Designing a minibinder for a bacterial macro domain-containing protein

An aspartate on one helix of this bacterial macro domain-containing protein meets the starting binder in two ways: it pairs with an arginine and forms a hydrogen bond with the backbone of a strand. Nearby lies a small nonpolar patch bordered by charged side chains.

Target sequence: MIYEVSGDILLSKAQAIAHGVAPNDNFATGLAFNLREHWPSLYKDFRNYCHLYHPKSGELWTWVNAEGQRIINLLTQEAAYDNGAKPGKASIEYVNRTLRALKQVIEDEKIESLALPRLATGVGGLSWDDVSPLIYKHLEDLEIPIYIYTLYQKGVQADEPVKA

Starting minibinder, 79 residues: DEDEDEDEDGNGDKRYYFILLVEYGGRDYQFVFTSRAKEVTPRTRHRMYRYIARRLGITVAEGERALRKVIHLDDLDNQ

A model of the two together, with the target as the first chain:
């Protein structure tokens, strides 16, 4: 079940939070910056992972916070291995591939709830009109609650329904 | 997009997803286009031009010239 909610995704009680970044992203702007400030270890570990394994756009990487909540980094943007770790543009191809991979991770790891922003529409530069159909295409048949944060409200705990 | 899909030989409720790679005014765009038709016939391609024109506020002829590539999204999924 997909629910559109308003609030601060950093305050989500979902078992997993997903967001879009580039490989080797510096987390300098947008939601990524808020994530970096909230969990500095997420950023450090992500950069170390990228330096060691050189993941490609279209892949994902899961980090787990101290409370056991998963932060799933969807590599929706062109890689930032050059030029000061500045992320490149997002693409519909990478959004589609990462959403397919996300569905697989949810099924394989038995993830029980997911929160998403308006994926790739901020720094990534895509239109929500193009991204939203892909989210529903891949995730609407999952039998878990999925919360799309369509309106940002800093510091506000969203109402996250736990039943379909 | 839904009215244009009804003019194609579609497969009922099944929808096919396409990425339109578009260049206009020195900018690149990636539009998601849906259709009930699996094949990109001349009619489907003309509907893509009209869709681009609507999204960018340009003429259909400009939309045709702006369309660089059509990608079947399902082919990328290797389903």
């Amino acid at each position: 079940m997909i629910y559109e909610v308003s609030g601060d995704i950093l305050l989500s009680k979902a078992q997993a939070i997903a967001h879009g970044v580039a490989p080797n992203d510096n987390f300098a702007t947008g939601l990524a910056f808020n994530l970096r400030e909230h969990w500095p270890s997420l950023y450090k570990d992500f950069r170390n992972y990228c330096h060691l394994y050189h993941p490609k756009s279209g892949e994902l990487w899961t980090w787990v916070n101290a409370e056991g909540q998963r932060i799933i980094n969807l590599l929706t943007q062109e890689a930032a291995y050059d030029n000061g770790a500045k992320p490149g543009k997002a693409s519909i191809e990478y959004v589609n591939r990462t959403l397919r991979a996300l569905k697989q991770v949810i099924e394989d790891e038995k993830i029980e709830s997911l929160a998403l922003p308006r994926l790739a529409t901020g720094v990534g530069g895509l239109s929500w009109d193009d991204v939203s159909p892909l989210i529903y295409k891949h995730l609407e048949d999952l039998e878990i609650p999925i919360y799309i944060y369509t309106l940002y409200q800093k510091g506000v705990q969203a109402d996250e329904p736990v039943k379909a | 997009d839904e009215d244009e899909d009804e003019d194609e030989d579609g497969n009922g409720d099944k929808r096919y997803y396409f990425i339109l790679l578009v260049e206009y005014g020195g900018r690149d765009y990636q539009f998601v286009f849906t259709s009930r038709a699996k094949e990109v016939t001349p009619r489907t391609r003309h509907r893509m031009y009209r869709y681009i024109a609507r999204r960018l506020g340009i003429t259909v002829a400009e939309g045709e010239r702006a369309l660089r590539k059509v990608i079947h999204l399902d082919d990328l999924d290797n389903q």

That aspartate is target D130, and its binder partners are R55 and V32. Binder V32 also rests against target I92 and L134, while a loop near the binder's end reaches target E93, N96, R100 and K137. All structures and binding outcomes here are computed estimates, and none has been measured in an experiment. Each candidate is made from the template, meaning the best design so far, and is compared with it.

1. What does L73Y do in the binder's end loop? Result: The candidate is far less likely to bind, by the model. Binder L73 lies against target N96. With tyrosine there, the binder cannot be placed reliably on the target, so there are no new contacts to read. A large, rigid ring may be hard to fit where the leucine sits. The starting design remains the template.

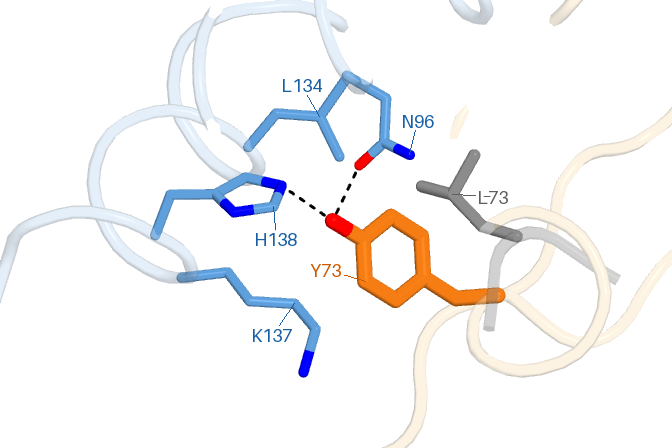
Binder change L73Y near target N96, L134, K137 and H138, with the old side chain in gray, the new one in orange and target residues in blue. Each close-up shows one of several predicted models, with close polar atoms joined by dashes; the text goes by what most predictions agree on, which may be fewer bonds.

2. How does Y51N, in the binder's first helix, affect the design? Result: It ranks about level with the template. Binder Y51 only grazes target D130, and the shorter asparagine makes no consistent contact with the target. The ring seems to contribute little to this interface, so the change costs little and offers nothing. The template keeps Y51.

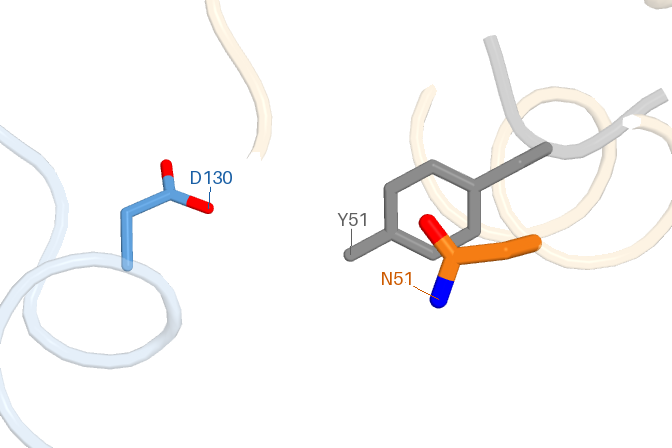
Binder change Y51N, shown with target D130.

3. What follows from F31L on the binder's second strand? Result: The change is predicted to strengthen binding. Phenylalanine and the smaller, more flexible leucine both make only glancing contact with target D130. Elsewhere, binder D74 loses its salt bridge to target K137. These contacts do not explain the gain. F31L is carried forward in the new template.

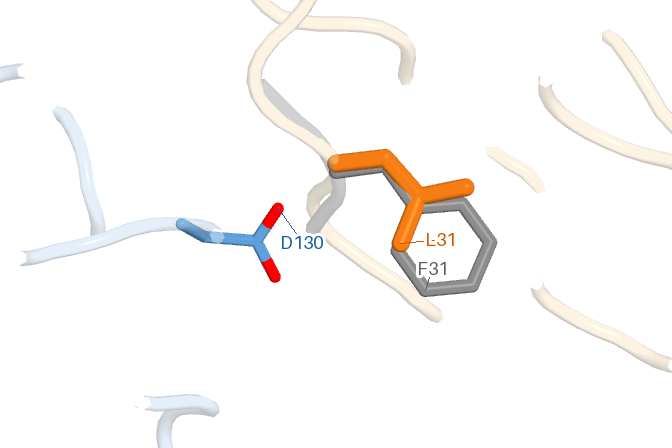
Binder change F31L beside target D130.

4. What happens when L31S puts a small polar side chain at the same position? Result: This is a much poorer predicted binder. Serine forms a hydrogen bond to target D130, which leucine merely brushes, while binder Q30 stops resting against target S91. Serine may be too small to support the strand and its surroundings, though that is an inference. An added hydrogen bond does not by itself make a better design, and L31 stays.

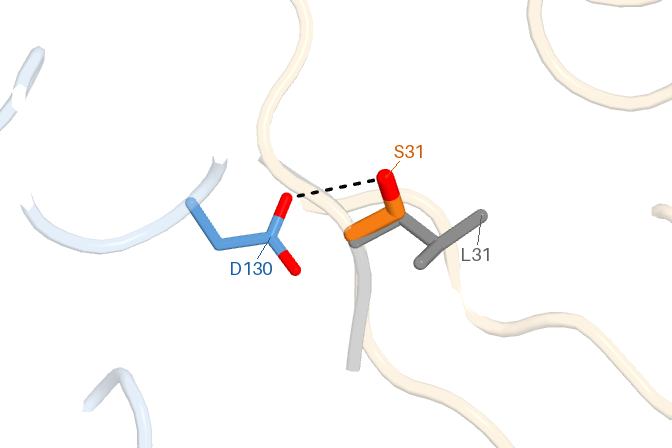
Binder change L31S, with target D130 alongside.

5. How do I19Y on the first strand and R55K in the first helix fare together? Result: The pair ranks far lower than the template. Before the changes, binder I19 sits against target I92 and binder R55 forms a salt bridge with target D130. Afterward, no dependable arrangement of the complex emerges. Tyrosine could crowd a nonpolar contact, and lysine could pair less well with the aspartate, but this candidate cannot separate the two effects. Neither change is kept.

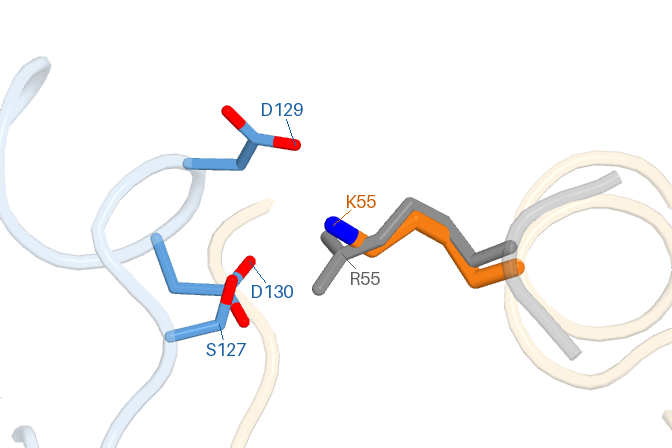
Binder change R55K with target S127, D129 and D130.

6. Does it matter where the loop side chain branches, as tested by L73I? Result: The candidate is about as likely to bind as the template, by the model. Leucine's close contact with target N96 gives way to light touches on N96, L134 and K137. The two side chains have the same size and similar nonpolar character, which may be why either serves. The template retains L73.

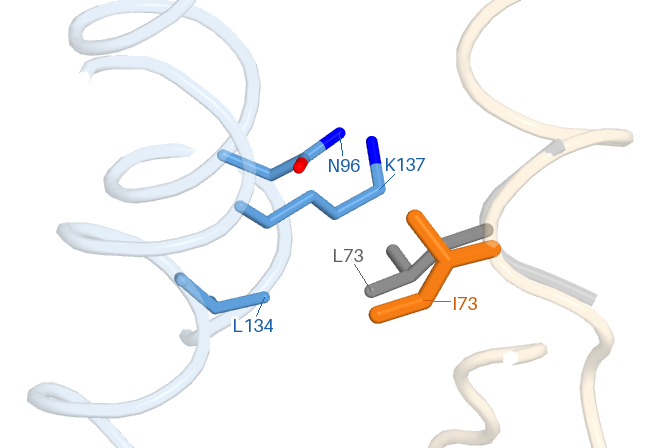
Binder change L73I among target N96, L134 and K137.

7. What is the effect of Y17L on the binder's first strand? Result: The change is predicted to weaken binding. Tyrosine and leucine both lie against target P133 and K137, so the contact partners alone do not account for the drop. One possibility is that a broad, flat ring covers the proline and the lysine's carbon chain better than a branched side chain does. Y17 is retained.

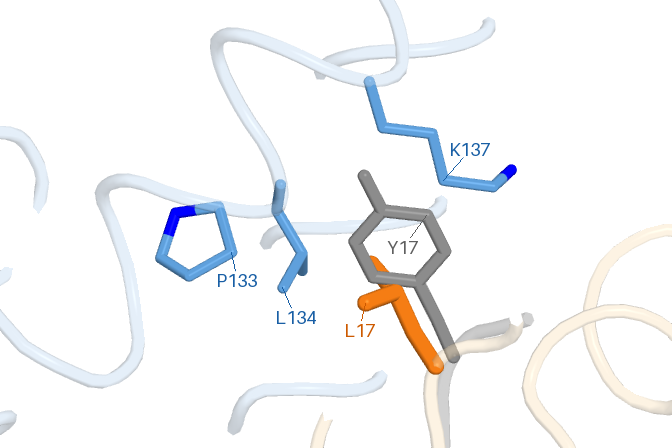
Binder change Y17L near target P133, L134 and K137.

8. How does the design respond to Q30V on the second strand? Result: Predicted binding is essentially unchanged. Binder Q30 rests against target S91 and forms a hydrogen bond to the backbone of target I92. Valine cannot make that bond with its side chain, but it makes a nonpolar contact with I92. Binder D74 also regains its salt bridge to target K137, while binder L76 loses its contact with target E93. The gains and losses may roughly cancel, and Q30 stays.

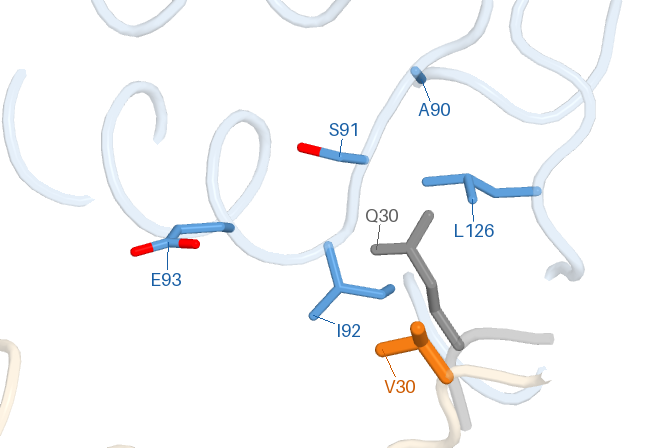
Binder change Q30V with target A90, S91, I92, E93 and L126.

9. What does L31K do by placing a positive charge near target D130? Result: It makes a far poorer predicted binder. Binder L31 only skims D130, and although lysine could in principle pair with that aspartate, the model finds no convincing placement for the binder. The cause is therefore unclear, but a nearby opposite charge is evidently not enough. The template keeps L31.

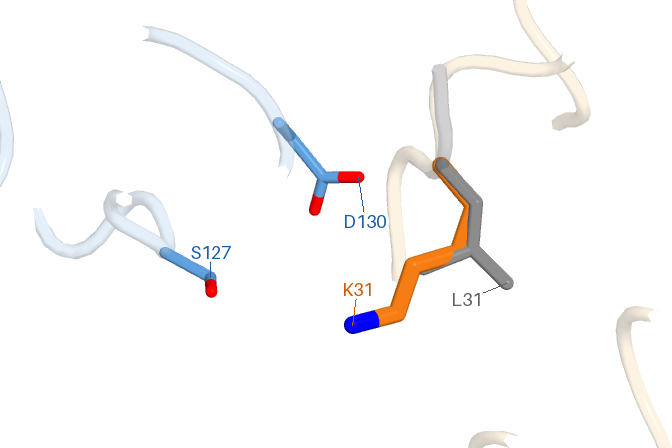
Binder change L31K beside target S127 and D130.

10. What comes of combining T34V on the second strand with L73V in the loop? Result: The candidate ranks higher than the template. Binder T34 has no lasting target contact, whereas V34 lightly touches target P133. At position 73, the contact moves from target N96 to K137. Binder D74 recovers its salt bridge with K137, while the contacts of binder Q30 with target S91 and binder L76 with target E93 are lost. Valine suits a strand, and a compact residue may let the loop settle differently, but neither change can be credited alone. Both enter the template.

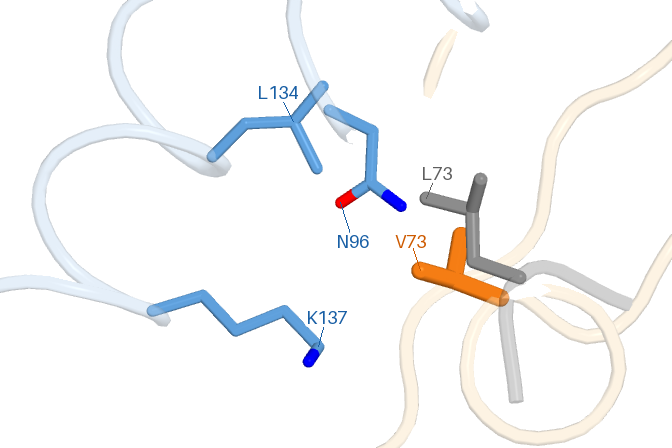
Binder change L73V, shown with target N96, L134 and K137.

11. What does R55K do on its own? Result: The change is predicted to weaken binding greatly. The template has a salt bridge from binder R55 to target D130, and the lysine version yields no trustworthy complex. Since the charge is the same, arginine's longer reach and its flat, hydrogen-bonding guanidinium group probably matter. R55K could thus be enough to explain candidate 5, which leaves the effect of I19Y unknown. R55 stays.

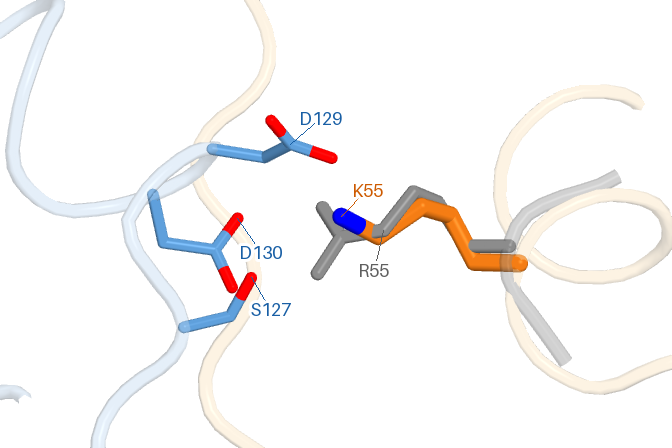
Binder change R55K near target S127, D129 and D130.

12. How does L31F, a return to the starting residue, fare in the present template? Result: The two designs rank about the same. Either side chain just grazes target D130. Binder V34 settles more fully against target P133, while binder Q30 loses both its hydrogen bond and its close contact with target I92. Leucine's advantage in candidate 3 does not reappear, which suggests that it depends on the rest of the sequence. L31 remains in the template.

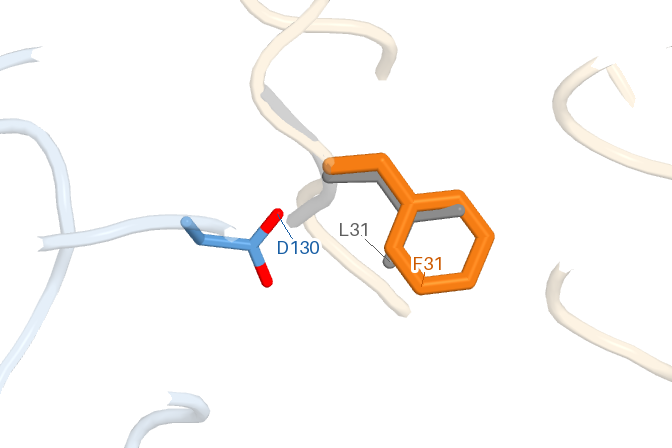
Binder change L31F next to target D130.

13. What does I19L do on the first strand? Result: The candidate is more likely to bind, by the model. Leucine lies against target I92 just as isoleucine does, and the contact differences appear elsewhere. Binder R55 adds a salt bridge to target D129, binder V73 moves from target K137 to N96 and L134, and binder D77 loses its salt bridge to K137. Leucine's different branching may seat the binder more favorably while preserving the nonpolar contact. I19L joins the template.

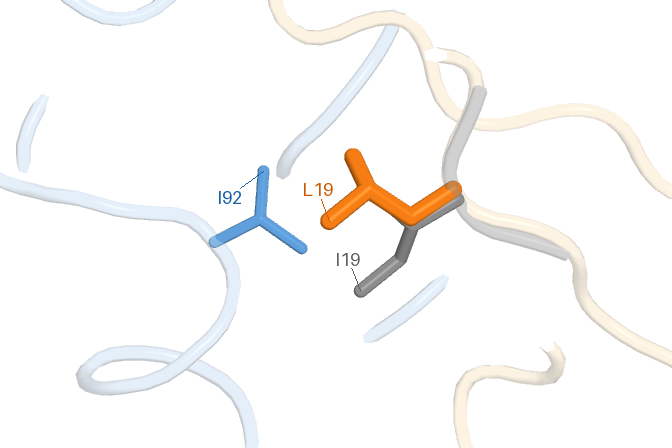
Binder change I19L beside target I92.

14. How does the design fare with L31R? Result: It is neither a better nor a poorer predicted binder. Arginine forms a salt bridge with target D130 in place of leucine's faint contact. Binder V34 gains closer contact with target P133, and binder V73 trades target N96 for K137. Binder D77, however, loses its hydrogen bond to N96 and its contact with target R97. Those losses may offset the new bridge. The template keeps L31.

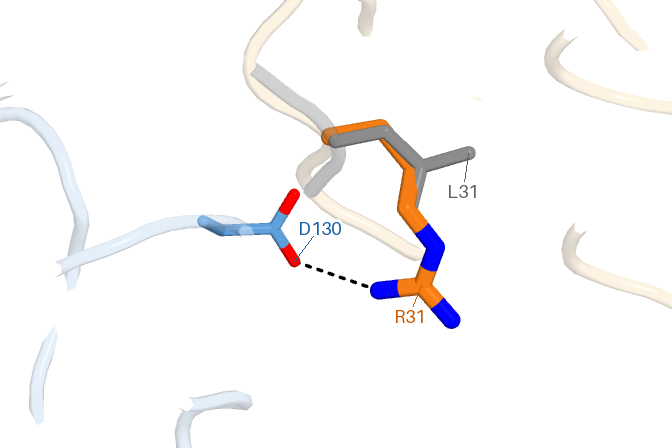
Binder change L31R, shown with target D130.

15. What happens when V73Y and L76H bring two rings into the loop? Result: The candidate ranks far lower. Binder V73 contacts target N96 and L134, and tyrosine reaches those as well as I92 and K137. Histidine loses the contact that binder L76 makes with target E93. The whole binder shifts: its V34 gains contact with target P133, but its Q30 gives up the hydrogen bond and contact with target I92, and its D74 loses the salt bridge to K137. Tyrosine may make room for itself by displacing the binder, which would fit candidate 1, although L76H could share the blame. Neither change is kept.

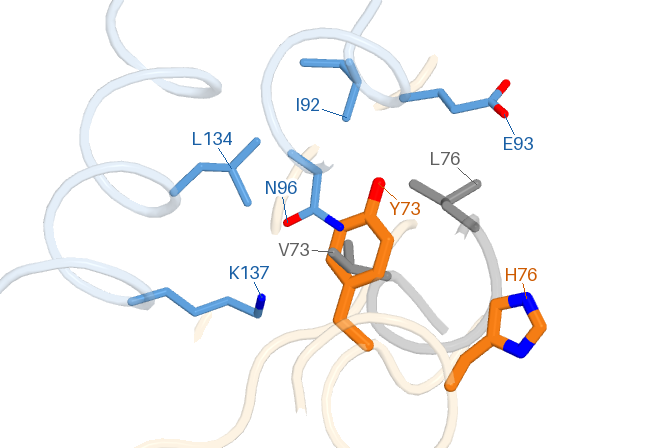
Binder changes V73Y and L76H with target I92, E93, N96, L134 and K137.

16. What is the effect of Q30H on the second strand? Result: Predicted binding stays about the same. Binder Q30 lies against target S91 and I92 and forms a hydrogen bond to the I92 backbone, whereas histidine only brushes target I92 and D130. Binder V34 and V73 gain contacts with target P133 and K137, respectively, and binder D77 loses one with target R97. As with Q30V, the glutamine's hydrogen bond appears replaceable. The template is unchanged.

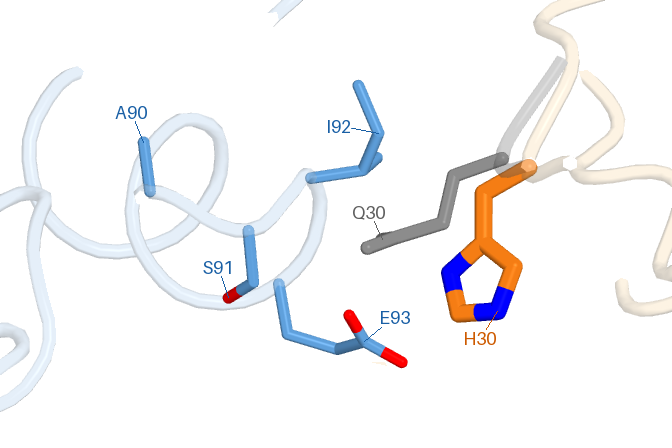
Binder change Q30H near target A90, S91, I92 and E93.

The best design overall is candidate 13, which carries I19L, F31L, T34V and L73V. It ranks far higher than the starting design, and its interface is predicted with confidence.

Final sequence: DEDEDEDEDGNGDKRYYFLLLVEYGGRDYQLVFVSRAKEVTPRTRHRMYRYIARRLGITVAEGERALRKVIHVDDLDNQ

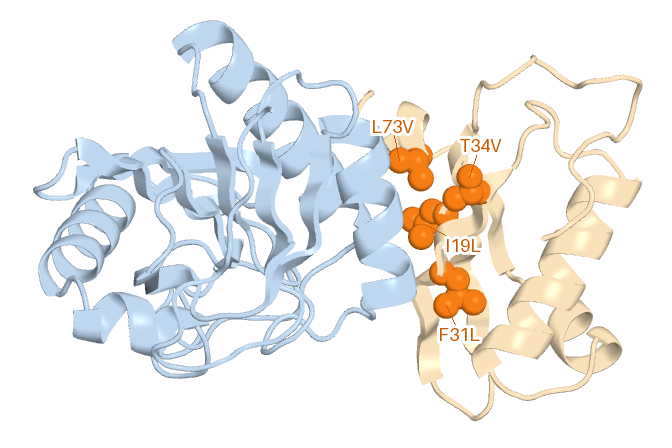
The whole final complex, with the target in pale blue, the binder in pale orange and the side chains that differ from the start as orange spheres.

What does this target want from a binder? The predictions favor arginine at binder position 55, facing target D129 and D130, together with strands that cover the nonpolar patch. On those strands, leucine is preferred to isoleucine at position 19, against target I92, and tyrosine is preferred to leucine at position 17, against target P133 and K137. Binder V32 contacts target I92, P133 and L134 and bonds to D130 through its backbone, so it looks central, though no candidate tests it.

In the binder's loop, the predictions favor a compact aliphatic side chain at position 73, near target N96 and L134. Leucine and isoleucine rank alike, and valine ranks higher when introduced with T34V. The acidic binder residues D74 and D77, also untested, complement target K137, R97 and R100, while binder L76 rests against target E93.

Binder positions 30 and 51 tolerate the replacements tried. Position 31 follows no simple rule of charge or polarity: leucine, phenylalanine and arginine all serve, while serine and lysine rank far lower. Besides those two, the predictions argue against lysine at position 55 and against tyrosine at position 73, whether alone or with histidine at position 76.